The target is the metallothiol transferase FosB from Nocardia.

Target sequence: MYIRMRIAYFSEVAVTIVLNHTIVPAADRHAAATFFADLLGLAVGGQIGPFAPVRVNDDLTLDFDDRVTVVPGHYGFLVDADTFDALLRRLARQPEVDFGSGVEHGWDRAINQLAGGRGVYVRAPDGHSYEFFTAAP

Starting antibody Fv, numbered sequentially along each chain: VH: EVQLVQSGGGLVKPGGSLRLSCAASGITLSDSYMSWVRQAPGKGLEWVSVIFRSGYGNYADSVKGRFTISRDNSKNTLYLQMNSLRAEDTAVYYCAREGILSKSSERLDYWGQGTLVTVSS VL: DIQMTQSPSSLSASVGDRVTITCRASQSSGGEPNWYQQKPGKAPKLLIYATDKLESGVPSRFSGSGSETEFTLTISSLHPDDFATYYCQQTFLSSPLTFGQGTKVEIK

Here is the predicted structure of the unmutated complex.
Amino acid sequence: MYIRMRIAYFSEVAVTIVLNHTIVPAADRHAAATFFADLLGLAVGGQIGPFAPVRVNDDLTLDFDDRVTVVPGHYGFLVDADTFDALLRRLARQPEVDFGSGVEHGWDRAINQLAGGRGVYVRAPDGHSYEFFTAAP
Amino acid sequence: EVQLVQSGGGLVKPGGSLRLSCAASGITLSDSYMSWVRQAPGKGLEWVSVIFRSGYGNYADSVKGRFTISRDNSKNTLYLQMNSLRAEDTAVYYCAREGILSKSSERLDYWGQGTLVTVSS
Amino acid sequence: DIQMTQSPSSLSASVGDRVTITCRASQSSGGEPNWYQQKPGKAPKLLIYATDKLESGVPSRFSGSGSETEFTLTISSLHPDDFATYYCQQTFLSSPLTFGQGTKVEIK
Repeated sequence: MYIRMRIAYFSEVAVTIVLNHTIVPAADRHAAATFFADLLGLAVGGQIGPFAPVRVNDDLTLDFDDRVTVVPGHYGFLVDADTFDALLRRLARQPEVDFGSGVEHGWDRAINQLAGGRGVYVRAPDGHSYEFFTAAP
Repeated sequence: EVQLVQSGGGLVKPGGSLRLSCAASGITLSDSYMSWVRQAPGKGLEWVSVIFRSGYGNYADSVKGRFTISRDNSKNTLYLQMNSLRAEDTAVYYCAREGILSKSSERLDYWGQGTLVTVSS
Repeated sequence: DIQMTQSPSSLSASVGDRVTITCRASQSSGGEPNWYQQKPGKAPKLLIYATDKLESGVPSRFSGSGSETEFTLTISSLHPDDFATYYCQQTFLSSPLTFGQGTKVEIK
């Protein structure tokens, strides 16, 4: 049994509750971490106990874990316009990566414009849905 | 210190094959995107292929189906297998590392020394 | 297809001159161009990334600017080491790692 301890920086944050980390089930934790990190141009951290971590921002780490059964989940991220533009360029370069305007639209390689912003759903190899948007729904 | 040392060029007849190599030190190739960029004599730069950290490759239309990018992680070496070569493939071929920063990806920050490929009868 | 067009194709200049090279994209990408220097017989070298950010070790006489479809590389005071060919580069959705045709800077 592993005990994961994190030291978080609690600088002048406007909110009192922050999701600091969560486990993302994976068939292969390093492959899954690399897939996610590549979407956003993030580094894959060194292994911490049973995890392949990806630090998403100053507050959030995703811990990819291949010791658990994978049940597809959904993870939504608010990103700025420059990050969204870079994401689109990365997706366009990788024809093997499924993405689309909504899960029900069959991974149509298009974006949506919900809530006055831009949005996209990306299908992970493990079946997870990663959603990225510039305006929160 | 990052170094990309290239080999494998030469003269080949049309329809022939060559494999270019790019041996890396100071970086781990499996942690990077790597590209091949070519330059025909007296001409500008043309992107040829990229390999992603996943190991999946993508190609310019002009070489798709004829060229295959790959890497051997145990040797920290990038390859470009070039088949069905044509005269218009004559160029200096460079391997280059692509930066993966969130907002500044697609920049080529380290380059190999270049390898000349000549396709001629 | 999407093109990046550099202006001028070549120029002659003297040491100490201010040199400005323009790169125009055929459409806006929202992207941020990179600039490379290439000397004869050598691999290209990254100078500027993300429009205006200096790569480590690049002298401060190099600068970049621009937005939308027009971007510039400026050498504030030309040095002997700066006689080279310069390329802009940007990635578009349908055309990744697209280079301009190059601008040759020659000694006058």

All structures and binding outcomes here are computed predictions, not measurements.

Will heavy-chain Y to F at position 56 and S to P at 102, with light-chain G to K at 30, let the binder engage the target more strongly? Yes, the prediction is stronger binding, and this mutant becomes the parent sequence. F56 packs on target E96 as tyrosine did, so the hydroxyl seems dispensable. P102 gives up serine's hydrogen bonds to target L40 and R90 but rests against target G41, perhaps stiffening CDR-H3. K30 reaches target D85, which glycine only grazed. Heavy-chain E106 also moves its salt bridge from target R89 to R93.

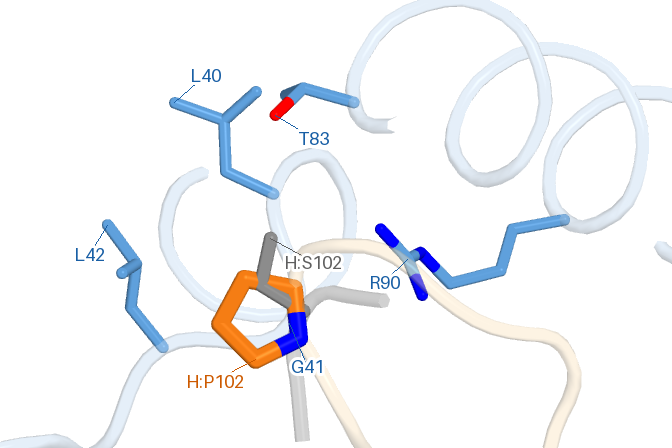
Heavy-chain S to P at 102 near target L40, G41 and R90, with the old side chain gray, the new one orange and target residues blue. Each close-up shows one of several predicted models, with close polar atoms joined by dashes; the description keeps to bonds found in a majority of the models.

What is the verdict on heavy-chain S to D at position 54 and I to L at 100: a help, a hindrance, or neither? A major predicted hindrance, with no reliable binding pose. S54 lies at the edge of target E96, which might repel an aspartate, and leucine may fit target G41 less well than isoleucine.

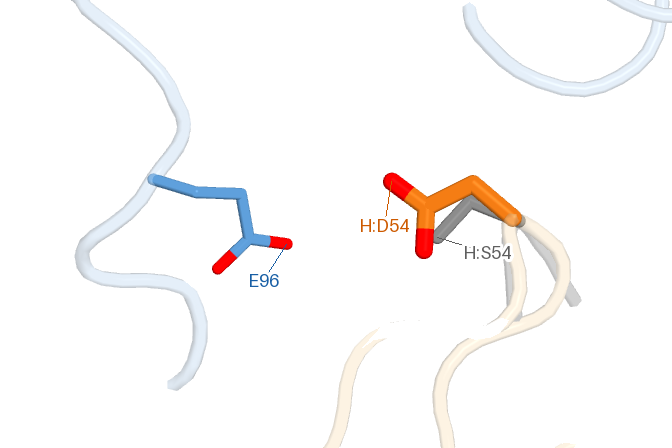
Heavy-chain S to D at 54, overlaid on the parent's pose beside target E96.

What would you expect from heavy-chain N to V at position 58 and light-chain K to F at 30? Expect much weaker binding, as the model cannot place the binder confidently. Valine's side chain cannot replace N58's hydrogen bond to the backbone of target R93, and phenylalanine removes a positive charge beside target D85. Either loss could be responsible.

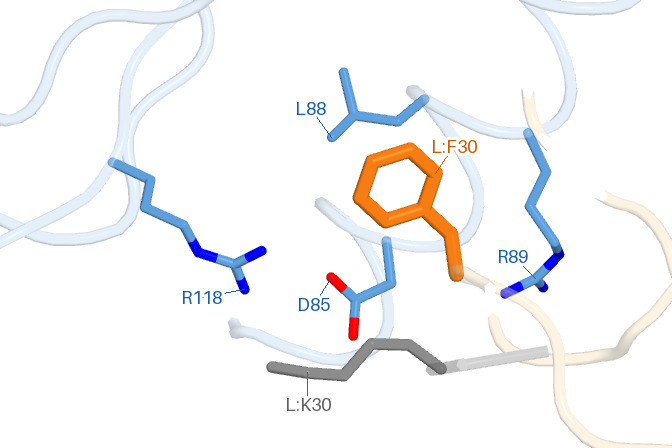
Light-chain K to F at 30, with target D85, L88 and R89.

How do heavy-chain Y to W at position 33 and light-chain S to P at 95 alter recognition of the target? Predicted recognition improves, and both enter the parent sequence. Y33 packed on target D38 and hydrogen-bonded to Q94. The larger W33 hydrogen-bonds to D38 and packs across target D38, R90 and R93, its broad ring suiting arginine side chains. Position 95 makes no lasting contact before or after, though proline could contribute through loop shape.

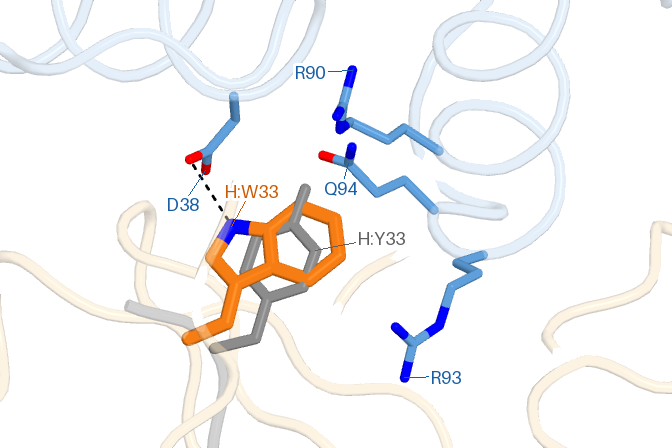
Heavy-chain Y to W at 33 among target D38, R90, R93 and Q94.

Could heavy-chain F to S at position 52 and R to I at 53, with light-chain T to D at 91, weaken the interaction? Yes, the model suggests severely, finding no dependable pose. Serine removes the ring lying on target R93 and Q94. Isoleucine cannot reproduce R53's salt bridge to target D38 or its side-chain hydrogen bonds. T91 packed on target R89 and R93, and aspartate's effect there cannot be separated out.

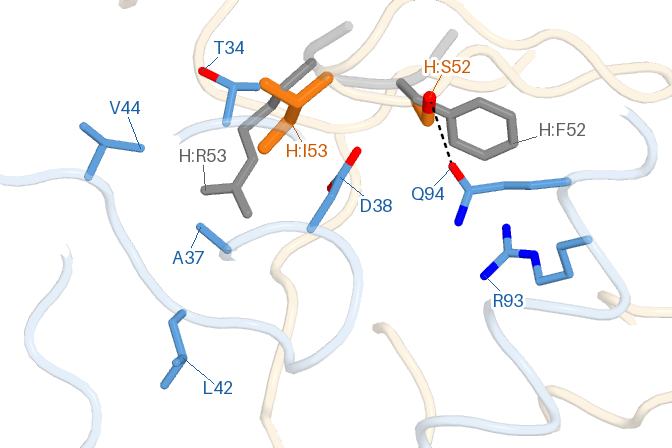
Heavy-chain R to I at 53 and F to S at 52, with target D38, R93 and Q94.

Does the mutant with heavy-chain R to S at position 53 and K to S at 103 hold the target more tightly? Seemingly not; its predicted grip loosens, and the parent sequence stands. The salt bridges to target D38 and D80 disappear, as does heavy-chain E106's bridge to target R93. S53 still hydrogen-bonds to D38, S103 touches target G41 and R90, and heavy-chain D31 reaches target H30, but these apparently fall short of compensating.

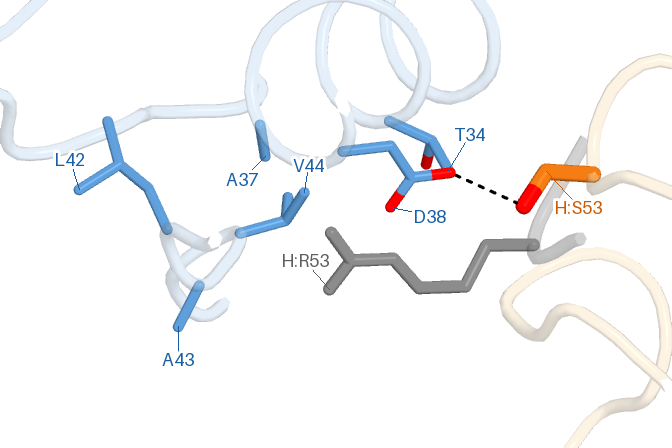
Heavy-chain R to S at 53 near target A37, D38 and L42.

Will heavy-chain V to E at position 50 and K to Y at 103 let the binder engage more strongly? No, far less strongly in the prediction, which settles on no clear pose. Tyrosine forfeits the salt bridge to target D80. V50 only brushes target R93, and glutamate may bury a charge there without pairing it well.

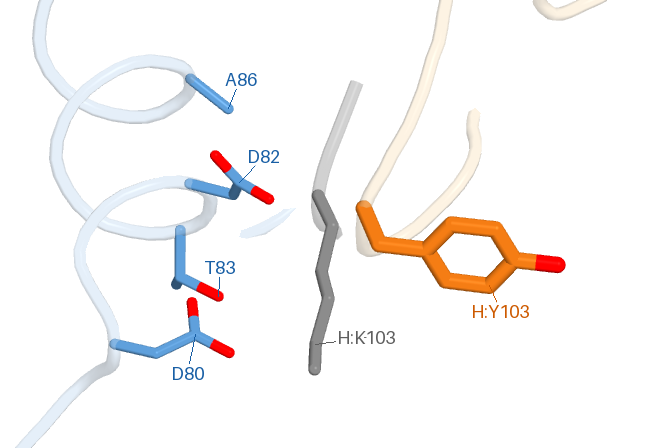
Heavy-chain K to Y at 103 beside target D80 and D82.

Are heavy-chain S to A at position 54, L to H at 101, K to R at 103 and S to A at 105 a help or a hindrance? Neither, really, by the prediction, so none is kept. R103 bridges target D82 as well as D80, and A54's backbone bonds to target D38. H101 retains the backbone hydrogen bond to target R90, while position 105 stays peripheral. Lost packing on target G41 and D85 may offset the gains.

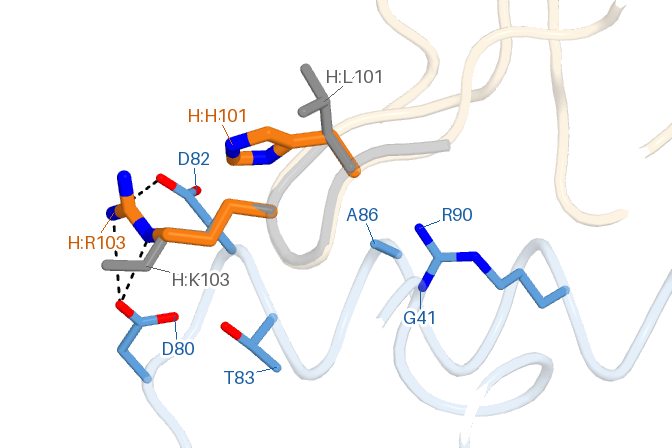
Heavy-chain K to R at 103 and L to H at 101, with target D80, D82 and R90.

What would you expect from light-chain T to Y at position 91 and P to R at 96? Expect weaker binding, likely. Y91 keeps threonine's contact with target R93 but loses R89. R96 loses proline's packing on target R93, plausibly because like charges repel, and heavy-chain E106 no longer bridges to R93.

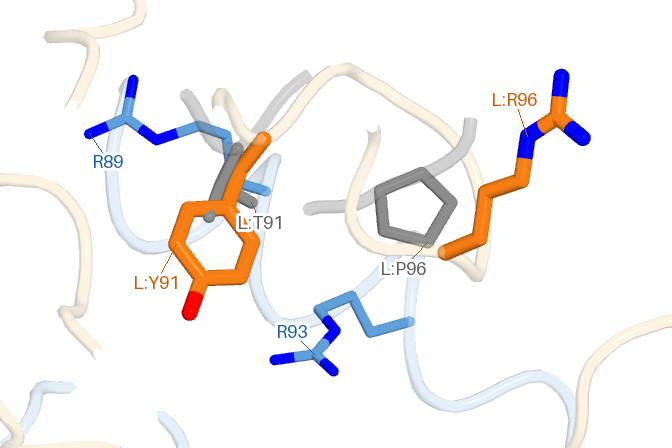
Light-chain T to Y at 91 and P to R at 96, with target R89 and R93.

How do heavy-chain V to L at position 50, F to Y at 52 and L to I at 101 alter recognition? Predicted recognition worsens sharply. Y52 trades packing on target R93 for a hydrogen bond to its backbone, and heavy-chain R53 loses some hold on target A37 and D38. Positions 50 and 101 keep their contacts. These modest shifts do not fully explain so large a drop.

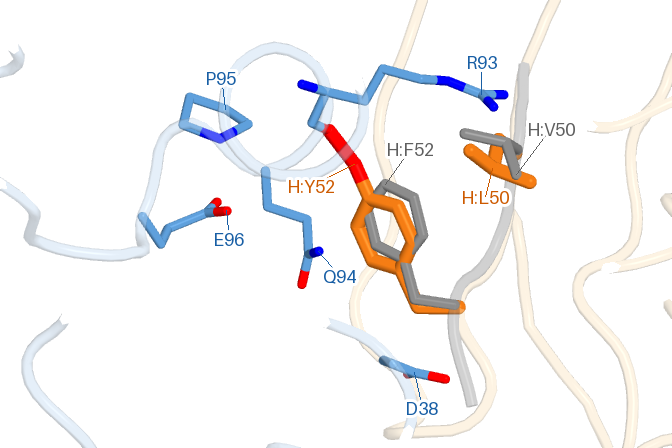
Heavy-chain F to Y at 52 and V to L at 50, with target R93 and Q94.

Could heavy-chain F to N at position 56 and N to E at 58, with light-chain L to R at 97, weaken the interaction? Yes, probably by a lot, since no convincing pose is predicted. The ring on target E96 goes, and glutamate cannot donate a hydrogen bond to the backbone of target R93. R97 may also put an unwelcome positive charge near R93, which leucine only skimmed.

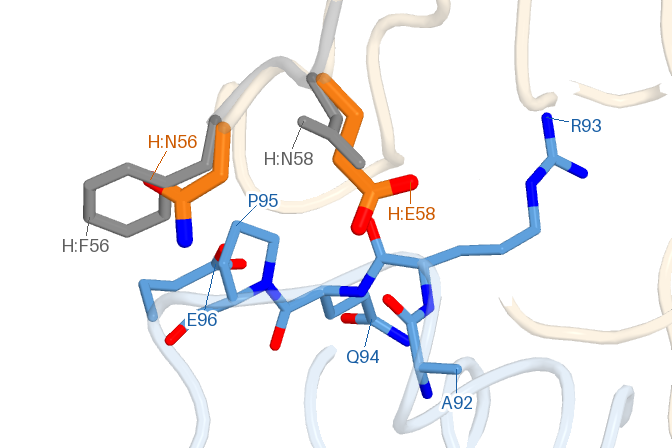
Heavy-chain N to E at 58 and F to N at 56, overlaid on the parent's pose beside target R93, P95 and E96.

Does the mutant with heavy-chain F to Y at position 52 and N to P at 58 hold on more tightly? Seemingly not; its predicted grip is far looser, with no trustworthy pose. Proline cannot donate N58's hydrogen bond to target R93 and may distort the strand. Both mutants carrying Y52 fare badly, hinting that the added hydroxyl fits poorly by target R93 and Q94.

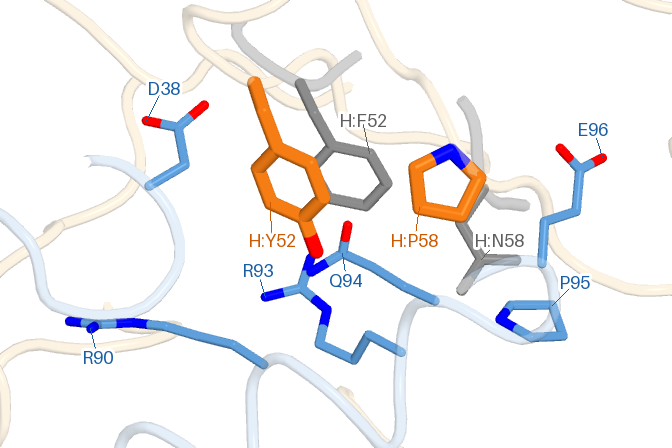
Heavy-chain F to Y at 52 and N to P at 58, with target R93, Q94 and P95.

Will heavy-chain F to N at position 56, I to N at 100 and P to V at 102 let the binder engage more strongly? No, it is predicted to bind less strongly. N56 still touches target E96, but polar N100 nearly loses target G41, and V102 shifts from G41 to L42. Heavy-chain E106 swaps its salt bridges to target R90 and R93 for one to R89, suggesting that CDR-H3 sits differently.

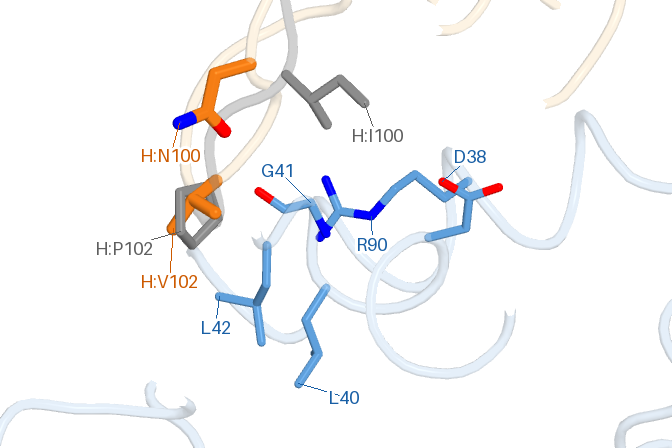
Heavy-chain P to V at 102 and I to N at 100, with target G41 and L42.

What is the verdict on heavy-chain F to D at position 52, F to Y at 56 and S to Y at 104, with light-chain G to A at 31? A large predicted hindrance, leaving the pose unresolved. Y56 restores a previously tolerated residue, so suspicion falls more on losing F52's packing on target R93 and Q94. Added bulk at 104, whose backbone bonds to target R90, or at 31, near target R89, could also matter.

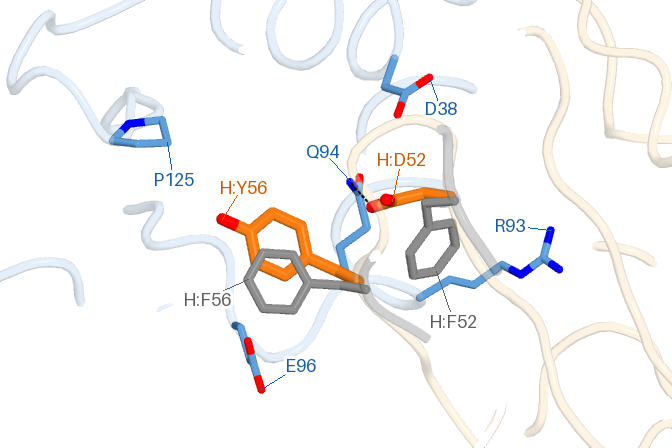
Heavy-chain F to D at 52 and F to Y at 56, with target R93, Q94 and E96.

What would you expect from heavy-chain R to S at position 53, K to S at 103 and R to Y at 107, with light-chain T to E at 91? Expect stronger binding, probably; all four join the parent sequence. The serines again give up salt bridges, with S53 hydrogen-bonding to target D38 and S103 packing on D82. Heavy-chain D31 gains target H30, and I100 gains D38. Since the serines alone did worse, the improvement appears to need Y107, E91 or both. E91 packs on target R89 without a salt bridge, and position 107 makes no stable contact. Reduced positive charge facing the target's arginines is one possible explanation.

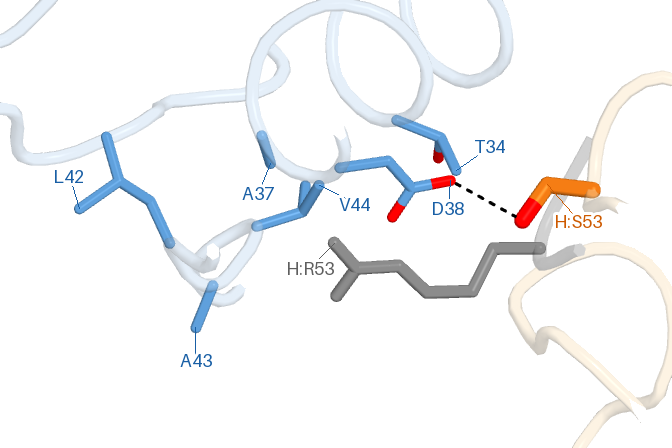
Heavy-chain R to S at 53, with target T34, A37 and D38.

How do heavy-chain S to N at position 105 and light-chain L to I at 93 alter recognition? Predicted recognition is essentially unchanged, and neither is kept. N105 remains at the fringe of target R89, and I93 packs on R89 as leucine did.

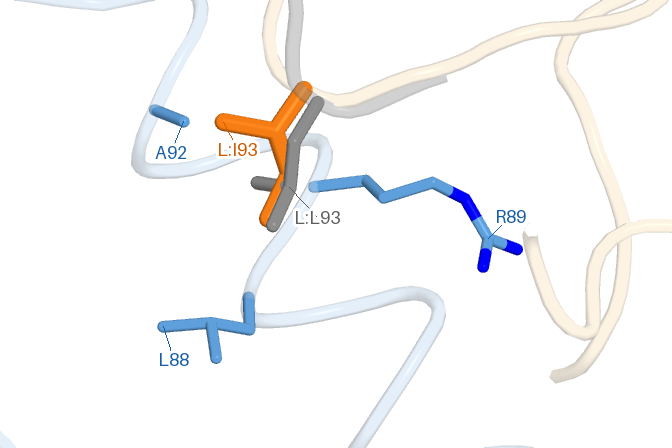
Light-chain L to I at 93 beside target L88, R89 and A92.

The best design overall is the last parent sequence, predicted to bind far better than the start, with a confidently modelled interface.

Final sequence: VH: EVQLVQSGGGLVKPGGSLRLSCAASGITLSDSWMSWVRQAPGKGLEWVSVIFSSGFGNYADSVKGRFTISRDNSKNTLYLQMNSLRAEDTAVYYCAREGILPSSSEYLDYWGQGTLVTVSS VL: DIQMTQSPSSLSASVGDRVTITCRASQSSKGEPNWYQQKPGKAPKLLIYATDKLESGVPSRFSGSGSETEFTLTISSLHPDDFATYYCQQEFLSPPLTFGQGTKVEIK

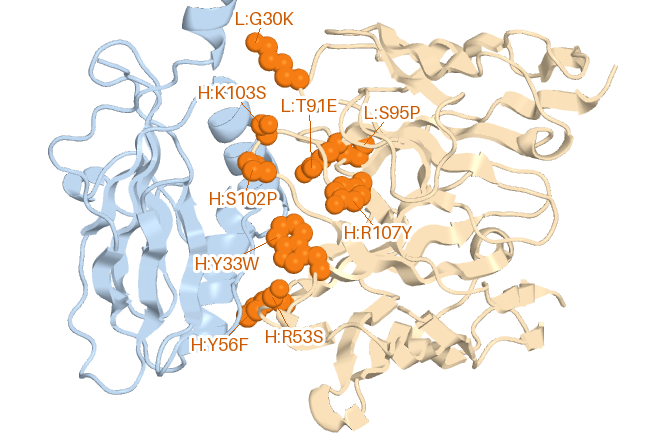
The final complex, with the target pale blue, the binder pale orange and side chains that differ from the start as orange spheres.

What does this target want from a binder? The predictions favor covering its helical R89, R90 and R93 with packing surfaces and acidic partners. On the heavy chain, that means aromatic W33 and F52, acidic E98 and E106, and N58 bonding to the backbone of target R93. Target D38 takes hydrogen bonds from heavy-chain W33 and S53, while target G41 suits nonpolar I100 and P102. Light-chain E91 and L93 cover target R89, and compact P96 meets R93. Heavy-chain positions 53 and 103 can be small and polar, given the accompanying substitutions.

The predictions disfavor replacing heavy-chain F52 or N58, adding positive charge beside target R93, and placing acids at heavy-chain 50 or 54. Because every mutant combines substitutions, these single-position preferences remain inferences.